Tuning a nanobody against a mycobacterial Clp R domain protein

The target is a Clp R domain-containing protein from Mycobacterium, possibly a single domain of it, with this sequence: MLSSDGITSRDLAWALTQLGSAAKRALRRAHDEAYHRQNDHISSLHLLLALMAERSDPVVRALQSRTNGLSALTAAVEEAQGPQRTPRFIHLVYAPNAKSIVFHAARRSKAVGSTDTTPAHMWWALSRHPHSRAGALLFHFDQLDYVERLTQKPF

The binder is a nanobody of 126 residues that starts as: QVQLQESGGGLVQAGGSLRLSCAASGSSVSKNAMGWYRQAPGKEREFVAGISSSGSTKYADSVKGRFTISRDNAKNTVYLQMNSLKPEDTAVYYCAVIDPLSDFGTSDGVNGAHYWGQGTQVTVSS

Folding the sequences together gives this model.
């Protein structure tokens, strides 16, 4: 399991510089979901929802074919999110588990020799946070071990 | 409304075994992810083991190979078999219904909402 312990603002800043275009798009989407619902932080659930929206991603394609996969997860998260609201003019920060997912995705990218962090690295990191809301949701729908297996090898 | 009753805690010598039980009402253990958490004095509550609705299991690294989570759907009960107990396992153990989506629309989701039992004390003497 991966932990948020000891991850500093500098570590997160470094991880954000490593993002490829698809990962940047996912994080922007996660921010926008939280911002337009007046959530207090960008959570691991926001990251999960944003990653699931990348239809070309191999993990997303794999989840589309499974019972209790993409459609079930998406419906459950959307039902729980609540309504869109007039945004507050504040800067959102990452909740501890979301920060840890982003940081460890960047570390994974370097460990496997990738030029930048991709959604695949983020899926890998997310699957190693079963204690996060996103990891717990995947576990609840019996997708956590599947995502772990899909992401064991570099894409 | 969900109610969870833990039992089976107690004092045991290092190397010994205990089996914790969690009887649920107002929720089906077969339809939810269920978990065991523990909290030692002065420490944060930590995840120990979980079982999904399909029976898939997950364990904290510190207990893997020693603890086994299981459930009996007919009795609506979840169990934690704890073998090879160590003094470091001393804590109050809580049964939980894992509900990662509770509070999502009202908070940042740092802590998922769980329905908790009252806890049962496990004390492992050296």

The site is largely helical. Target Leu45, Ala76, Val77, Ala80 and Leu137 form a hydrophobic patch, met by the binder's CDR3 loop. Nearby are target Arg133, Ala136 and Phe139, then the acidic Asp142, Asp145 and Glu148, which face CDR2. Numbering runs sequentially along each chain and follows no antibody scheme.

All structures and binding outcomes here are computational estimates, and none has been measured. Each design is built on and compared with the baseline, the best design so far.

Problem 1. What does Leu101Thr in CDR3 do?

Solution. It is predicted to impair binding, so the baseline stays. Binder Leu101 lies against target Leu45, Ala76, Val77, Ala80 and Leu137. The mutant cannot be placed reliably, but threonine is probably too short and polar to cover this patch, and offers nothing in exchange.

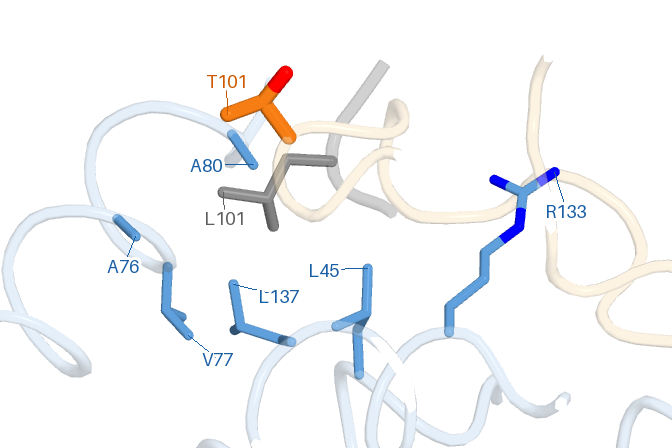
Leu101Thr, with the old side chain gray, the new one orange and target residues, including Leu45, Ala80 and Leu137, blue. The close-ups each come from a single predicted structure, whose polar contacts are dashed; some don't hold up in repeat predictions, and the text doesn't count them.

Problem 2. How does Asp103Glu/Gly105Leu/Asp108Gly in CDR3 fare?

Solution. Predicted binding is greatly reduced, and the mutations are dropped. In the baseline, binder Asp103 only grazes target Arg133, Gly105 grazes target Asn39, and Asp108 grazes target His41, Ser43 and Arg133. Such light contacts do not explain the loss, and the new arrangement is uncertain. Removing one glycine and adding another may reshape the loop.

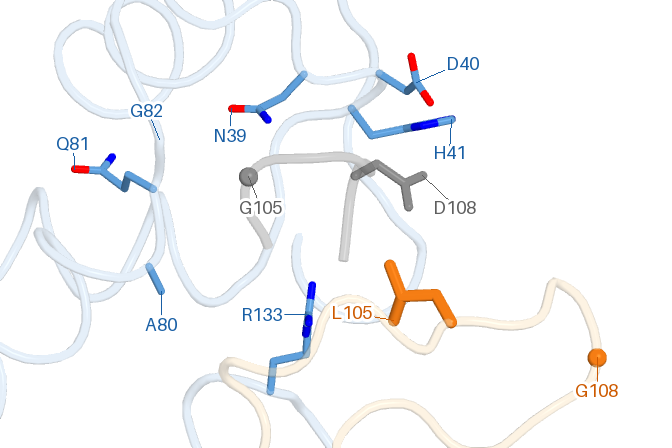
Asp108Gly and Gly105Leu laid onto the baseline pose, near target Asn39, Asp40, His41 and Arg133.

Problem 3. What follows from Ala33Tyr/Ile51Val/Pro100Lys, one mutation in each CDR?

Solution. This is a much poorer predicted binder and is set aside. Binder Ala33 rests on target Phe139, which Ile51 only brushes. Binder Pro100 fits against target Arg133, Ala136 and Leu137, with a backbone hydrogen bond to Arg133. No dependable model of the new complex emerges. Tyrosine might crowd the phenylalanine and lysine might repel the arginine, but the effects cannot be separated.

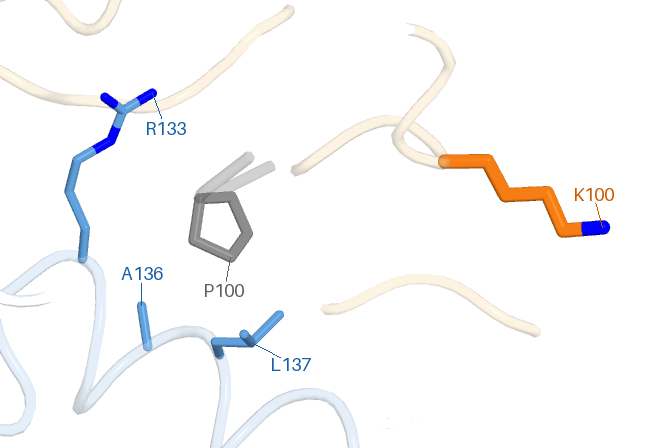
Pro100Lys laid onto the baseline pose, with target Arg133, Ala136 and Leu137.

Problem 4. What if CDR3 takes a positive charge through Leu101Lys?

Solution. Predicted binding is essentially unchanged, and the baseline keeps leucine. The lysine leaves the hydrophobic patch and forms a salt bridge with target Glu79. Binder Pro100 trades its packing on target Arg133 and Ala136 for His140, while binder Phe47 and Ile98 gain target Pro130 and Ala136, respectively. The new contacts plausibly offset the lost ones.

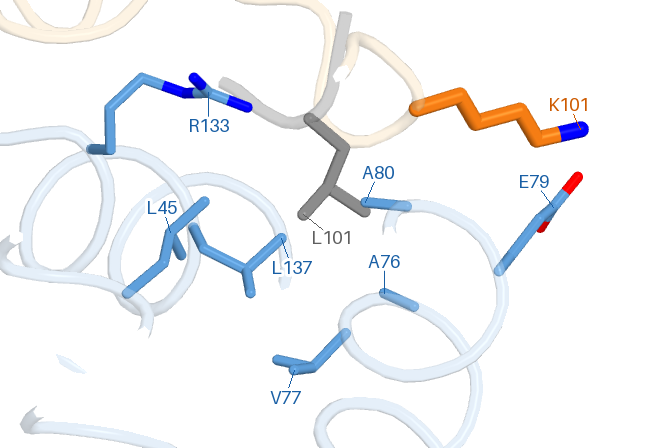
Leu101Lys with target Leu45, Glu79, Ala80 and Leu137.

Problem 5. What is the effect of Phe104Asn in CDR3?

Solution. The modelled interaction gets weaker, so phenylalanine stays. Its ring sits against target Leu45, His46, Val77, Ala80 and Gln81. Where the asparagine would lie is unclear, but a small amide is unlikely to replace that broad nonpolar surface.

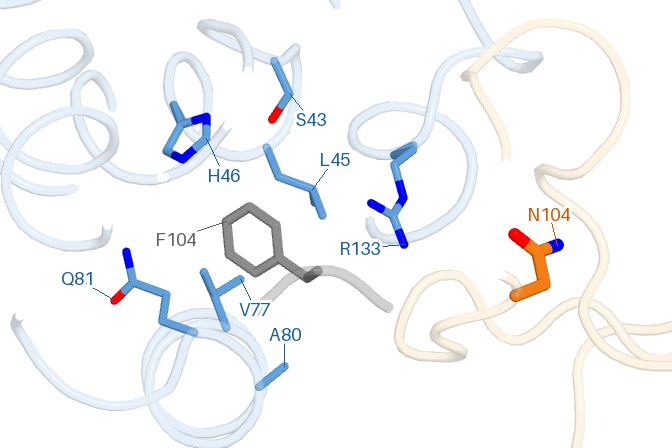
Phe104Asn laid onto the baseline pose, with target Leu45, His46, Val77, Ala80 and Gln81.

Problem 6. What happens when Asp108Asn removes a charge from CDR3?

Solution. Predicted binding stays about the same, and the baseline stands. Binder Asp108 skims target His41, Ser43 and Arg133, and asparagine skims only Arg133. Elsewhere, binder Phe47 reaches target Pro130, binder Ser107 gains a backbone hydrogen bond to target Asp40, and binder Leu101 loses target Val77. The charge seems to matter little at this peripheral position.

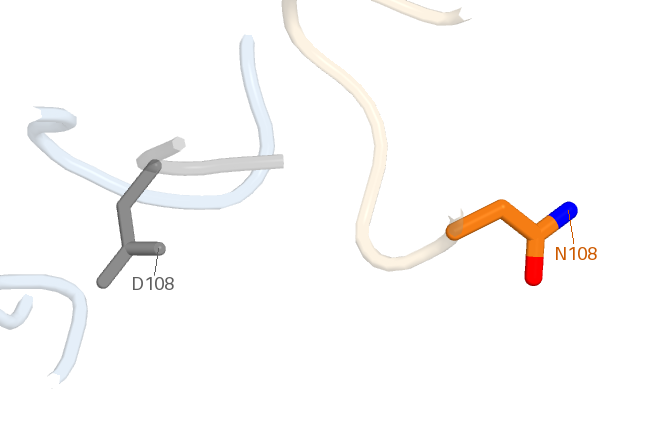
Asp108Asn, with the old binder laid onto the new pose and no target residue near enough to draw.

Problem 7. How does Pro100Ala in CDR3 compare?

Solution. It is a poorer predicted binder, and proline is retained. Proline's contacts with target Arg133, Ala136 and Leu137 give way to an uncertain arrangement. Its ring both supplies nonpolar surface and restricts the backbone, and alanine probably falls short in both roles.

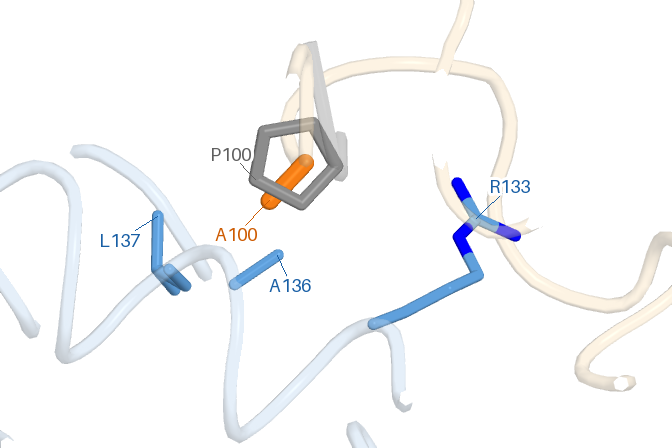
Pro100Ala beside target Arg133, Ala136 and Leu137.

Problem 8. What does Ser52Met in CDR2 bring?

Solution. It is predicted to impair binding severely and is discarded. Binder Ser52 touches target Phe139 and hydrogen-bonds to target Asp142. The mutant has no trustworthy placement, but methionine lacks the hydroxyl and may be too long for the space.

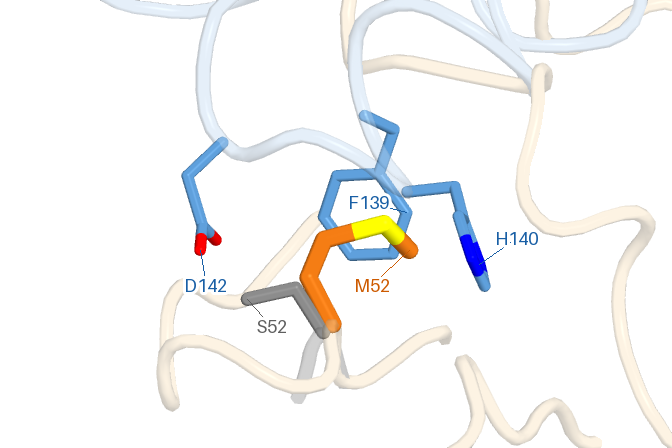
Ser52Met laid onto the baseline pose, with target Phe139, His140 and Asp142.

Problem 9. What comes of lengthening a CDR3 amide with Asn111Gln?

Solution. Predicted binding is improved, and this becomes the baseline. Binder Asn111 hardly reaches target Arg133, whereas Gln111 makes a backbone hydrogen bond to it. Binder Phe47 also settles on target Pro130, and binder Ile98 on target Ala136. Since the bond involves the backbone, the benefit may come from how the loop sits.

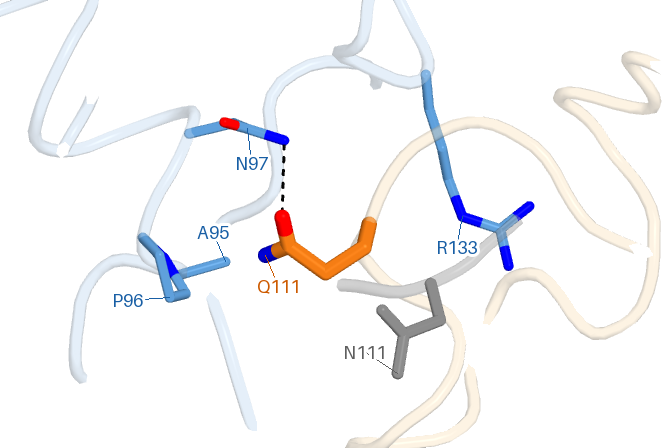
Asn111Gln with target Ala95, Pro96, Asn97 and Arg133.

Problem 10. How does Pro100Tyr/Ser107Gln/His114Leu in CDR3 turn out?

Solution. The modelled interaction gets far weaker, leaving the baseline in place. The design replaces the proline lying against target Arg133, Ala136 and Leu137, a serine touching target Asp40, and a histidine with no consistent partner. Its own contacts are unresolved. Losing proline is a reasonable suspect given Pro100Ala, though the other mutations may contribute.

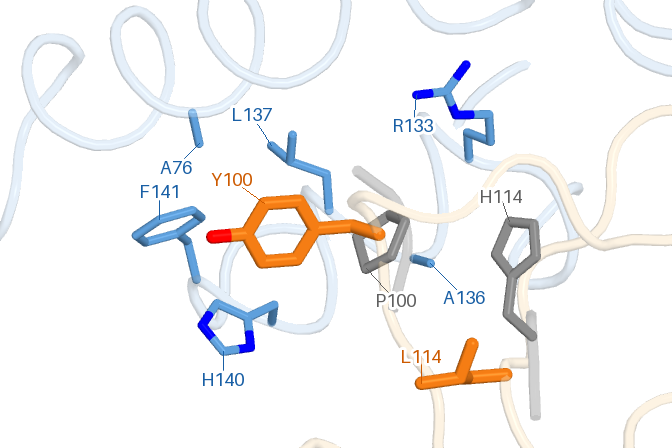
Pro100Tyr and His114Leu with target Arg133, Ala136, Leu137 and His140.

Problem 11. What does Ile98Met/Asp99Glu/Val110Asp in CDR3 do?

Solution. It gives a better predicted binder, and all three mutations join the baseline. Binder Val110 simply rests on target Ser43 and Ala95. Asp110 lies against target Ser43, Ser44 and Asn97 and hydrogen-bonds to the side chain and backbone of Ser44, while its own backbone bonds to Asn97 and the backbone of target Arg133. Target Ser44 begins a helix, where free backbone NH groups often suit a carboxylate.

Binder Met98 keeps isoleucine's contacts with target Ala136 and Phe139, binder Glu99 loses a faint contact with target Arg133, and binder Asp61 gains a salt bridge to target Arg128. Asp110 shows the clearest change, but this design does not isolate it.

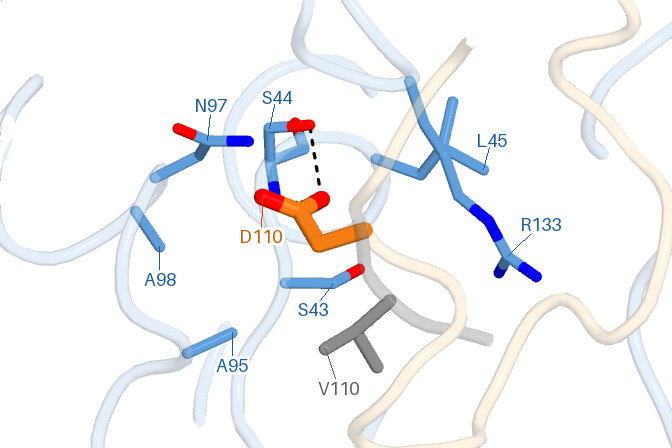
Val110Asp with target Ser43, Ser44, Ala95, Asn97 and Arg133.

Problem 12. What if Leu101Phe puts another ring in CDR3?

Solution. Predicted binding is reduced, so leucine remains. Leucine covers target Leu45, Ala76, Ala80 and Leu137, but phenylalanine merely brushes target Arg133. The ring apparently does not fit the patch, and a new backbone hydrogen bond between binder Phe104 and target Ala80 does not compensate.

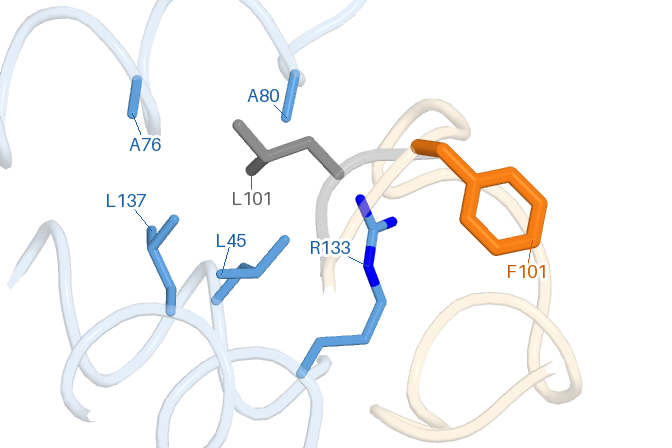
Leu101Phe with target Leu45, Ala76, Ala80, Arg133 and Leu137.

Problem 13. How does Ser56Thr/Asp103Asn/Asp110Ser, spanning CDR2 and CDR3, fare?

Solution. It is predicted to impair binding and is not kept. Binder Thr56 preserves a hydrogen bond to target Asp142, and binder Asn103 still only grazes target Arg133. Binder Ser110, however, loses the aspartate's hydrogen bonds and makes only faint contacts. That is the likeliest cause, even though binder Asp108 now reaches target Ser43 and the Ser44 backbone, and binder Thr106 bonds to target Arg133.

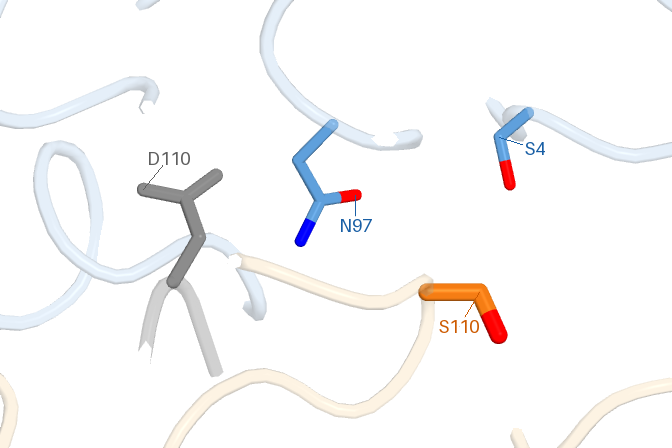
Asp110Ser, with the old binder laid onto the new pose, near target Ser4 and Asn97.

Problem 14. What follows from Met98Ile/Leu101Tyr/Thr106Asp in CDR3?

Solution. This is a poorer predicted binder, so the baseline holds. Binder Ile98 still meets target Ala136 and Phe139, but Tyr101 abandons the hydrophobic patch for a glancing contact with target Arg133. Binder Asp106 presses against target Asp40 and His41, bringing like charges together where threonine hardly touches. Binder Lys58 also loses its salt bridge to target Asp145. Several of these changes could share the blame.

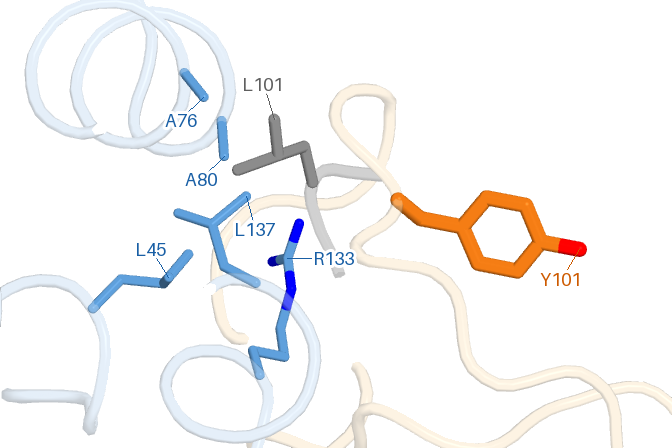
Leu101Tyr with target Leu45, Ala76, Ala80, Arg133 and Leu137.

Problem 15. What is the effect of Ser56Asn/Leu101Val/Gly112Phe in CDR2 and CDR3?

Solution. The modelled interaction gets weaker, and none is carried forward. Binder Asn56 keeps the hydrogen bond to target Asp142 and adds packing there. Binder Val101 leaves the patch for target Arg133. Binder Phe112 touches target Arg133 and Ala136 but gives up glycine's backbone bond with target His131, and binder Asp110 loses its backbone bond with target Arg133. Either CDR3 mutation could be responsible.

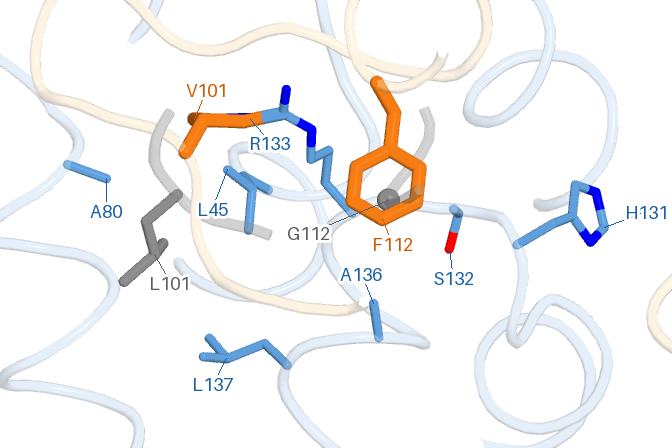
Leu101Val and Gly112Phe with target Leu45, His131, Arg133 and Ala136.

Problem 16. What does Pro100Val in CDR3 do?

Solution. Predicted binding is reduced, and proline stays. Valine keeps only a slight touch on target Arg133, losing the backbone hydrogen bond and the packing against target Ala136 and Leu137. As valine is also small and nonpolar, proline's shape is probably what counts.

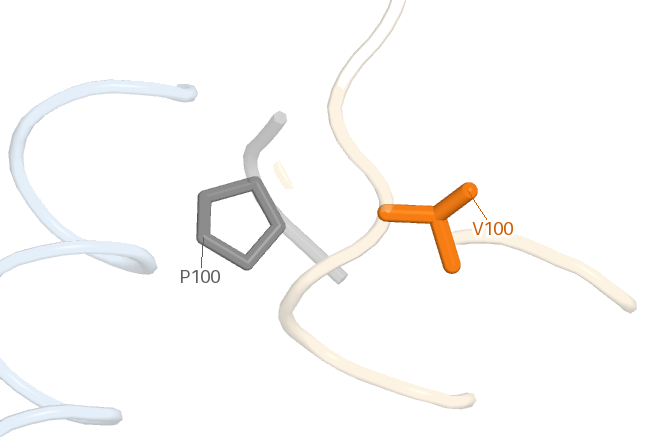
Pro100Val, with the old binder laid onto the new pose and no target residue near enough to draw.

Problem 17. What happens when Gly50Asn adds a side chain to CDR2?

Solution. It is predicted to improve binding and enters the baseline. Glycine scarcely reaches target Phe139, while asparagine lies against it, perhaps filling a gap. However, binder Ser52 and Ser54 lose their hydrogen bonds to target Asp142, and binder Met98 loses target Ala136, so the contacts explain the gain only partly.

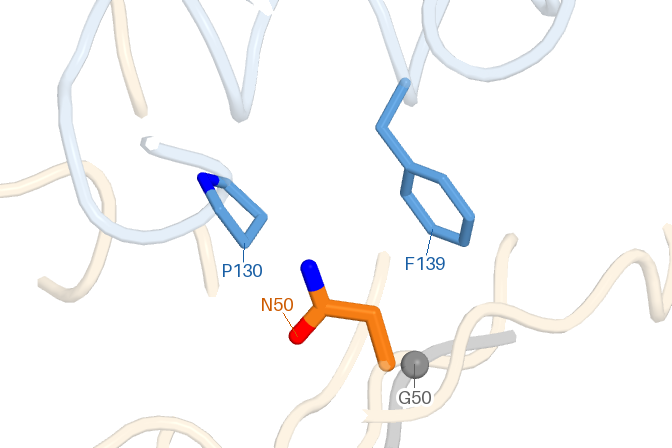
Gly50Asn with target Pro130 and Phe139.

The best design carries Gly50Asn/Ile98Met/Asp99Glu/Val110Asp/Asn111Gln. It is a far better predicted binder than the start, with a confidently modelled interface. Its sequence is: QVQLQESGGGLVQAGGSLRLSCAASGSSVSKNAMGWYRQAPGKEREFVANISSSGSTKYADSVKGRFTISRDNAKNTVYLQMNSLKPEDTAVYYCAVMEPLSDFGTSDGDQGAHYWGQGTQVTVSS

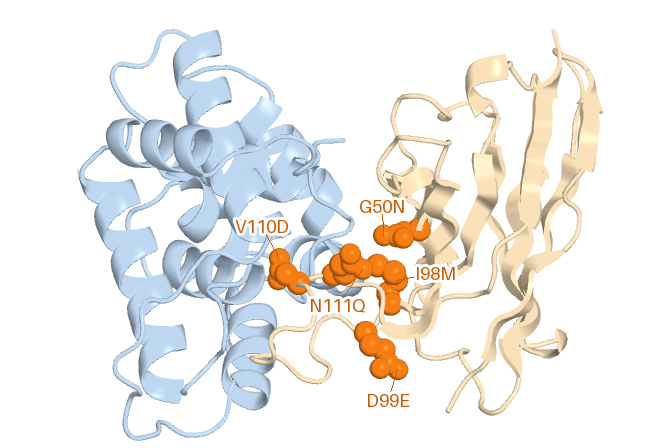
The whole final complex, with the target pale blue, the binder pale orange and side chains that differ from the start as orange spheres.

The predictions favor a closely fitted nonpolar core in CDR3: Pro100 against target Arg133, Ala136 and Leu137, with Leu101 and Phe104 on the patch around target Leu45 and Ala80. Beside it they favor hydrogen bonding, with binder Asp110 at target Ser44 and Asn97, glutamine at binder position 111, and the backbone of binder Gly112 at target His131. Compact binder residues, Ala33, Asn50 and Ser52, surround target Phe139, while binder Lys58, never varied here, pairs with target Asp145 and Glu148.

In the binder, the predictions argue against replacing Pro100, putting a small amide at 104, or putting methionine at 52. At 101, aromatic and short branched side chains fare worse than leucine, and only lysine, which finds a salt bridge, draws level. Combined mutations also suggest, less firmly, avoiding the loss of Asp110, bulk in place of the CDR3 glycines at 105 and 112, and an acid next to target Asp40.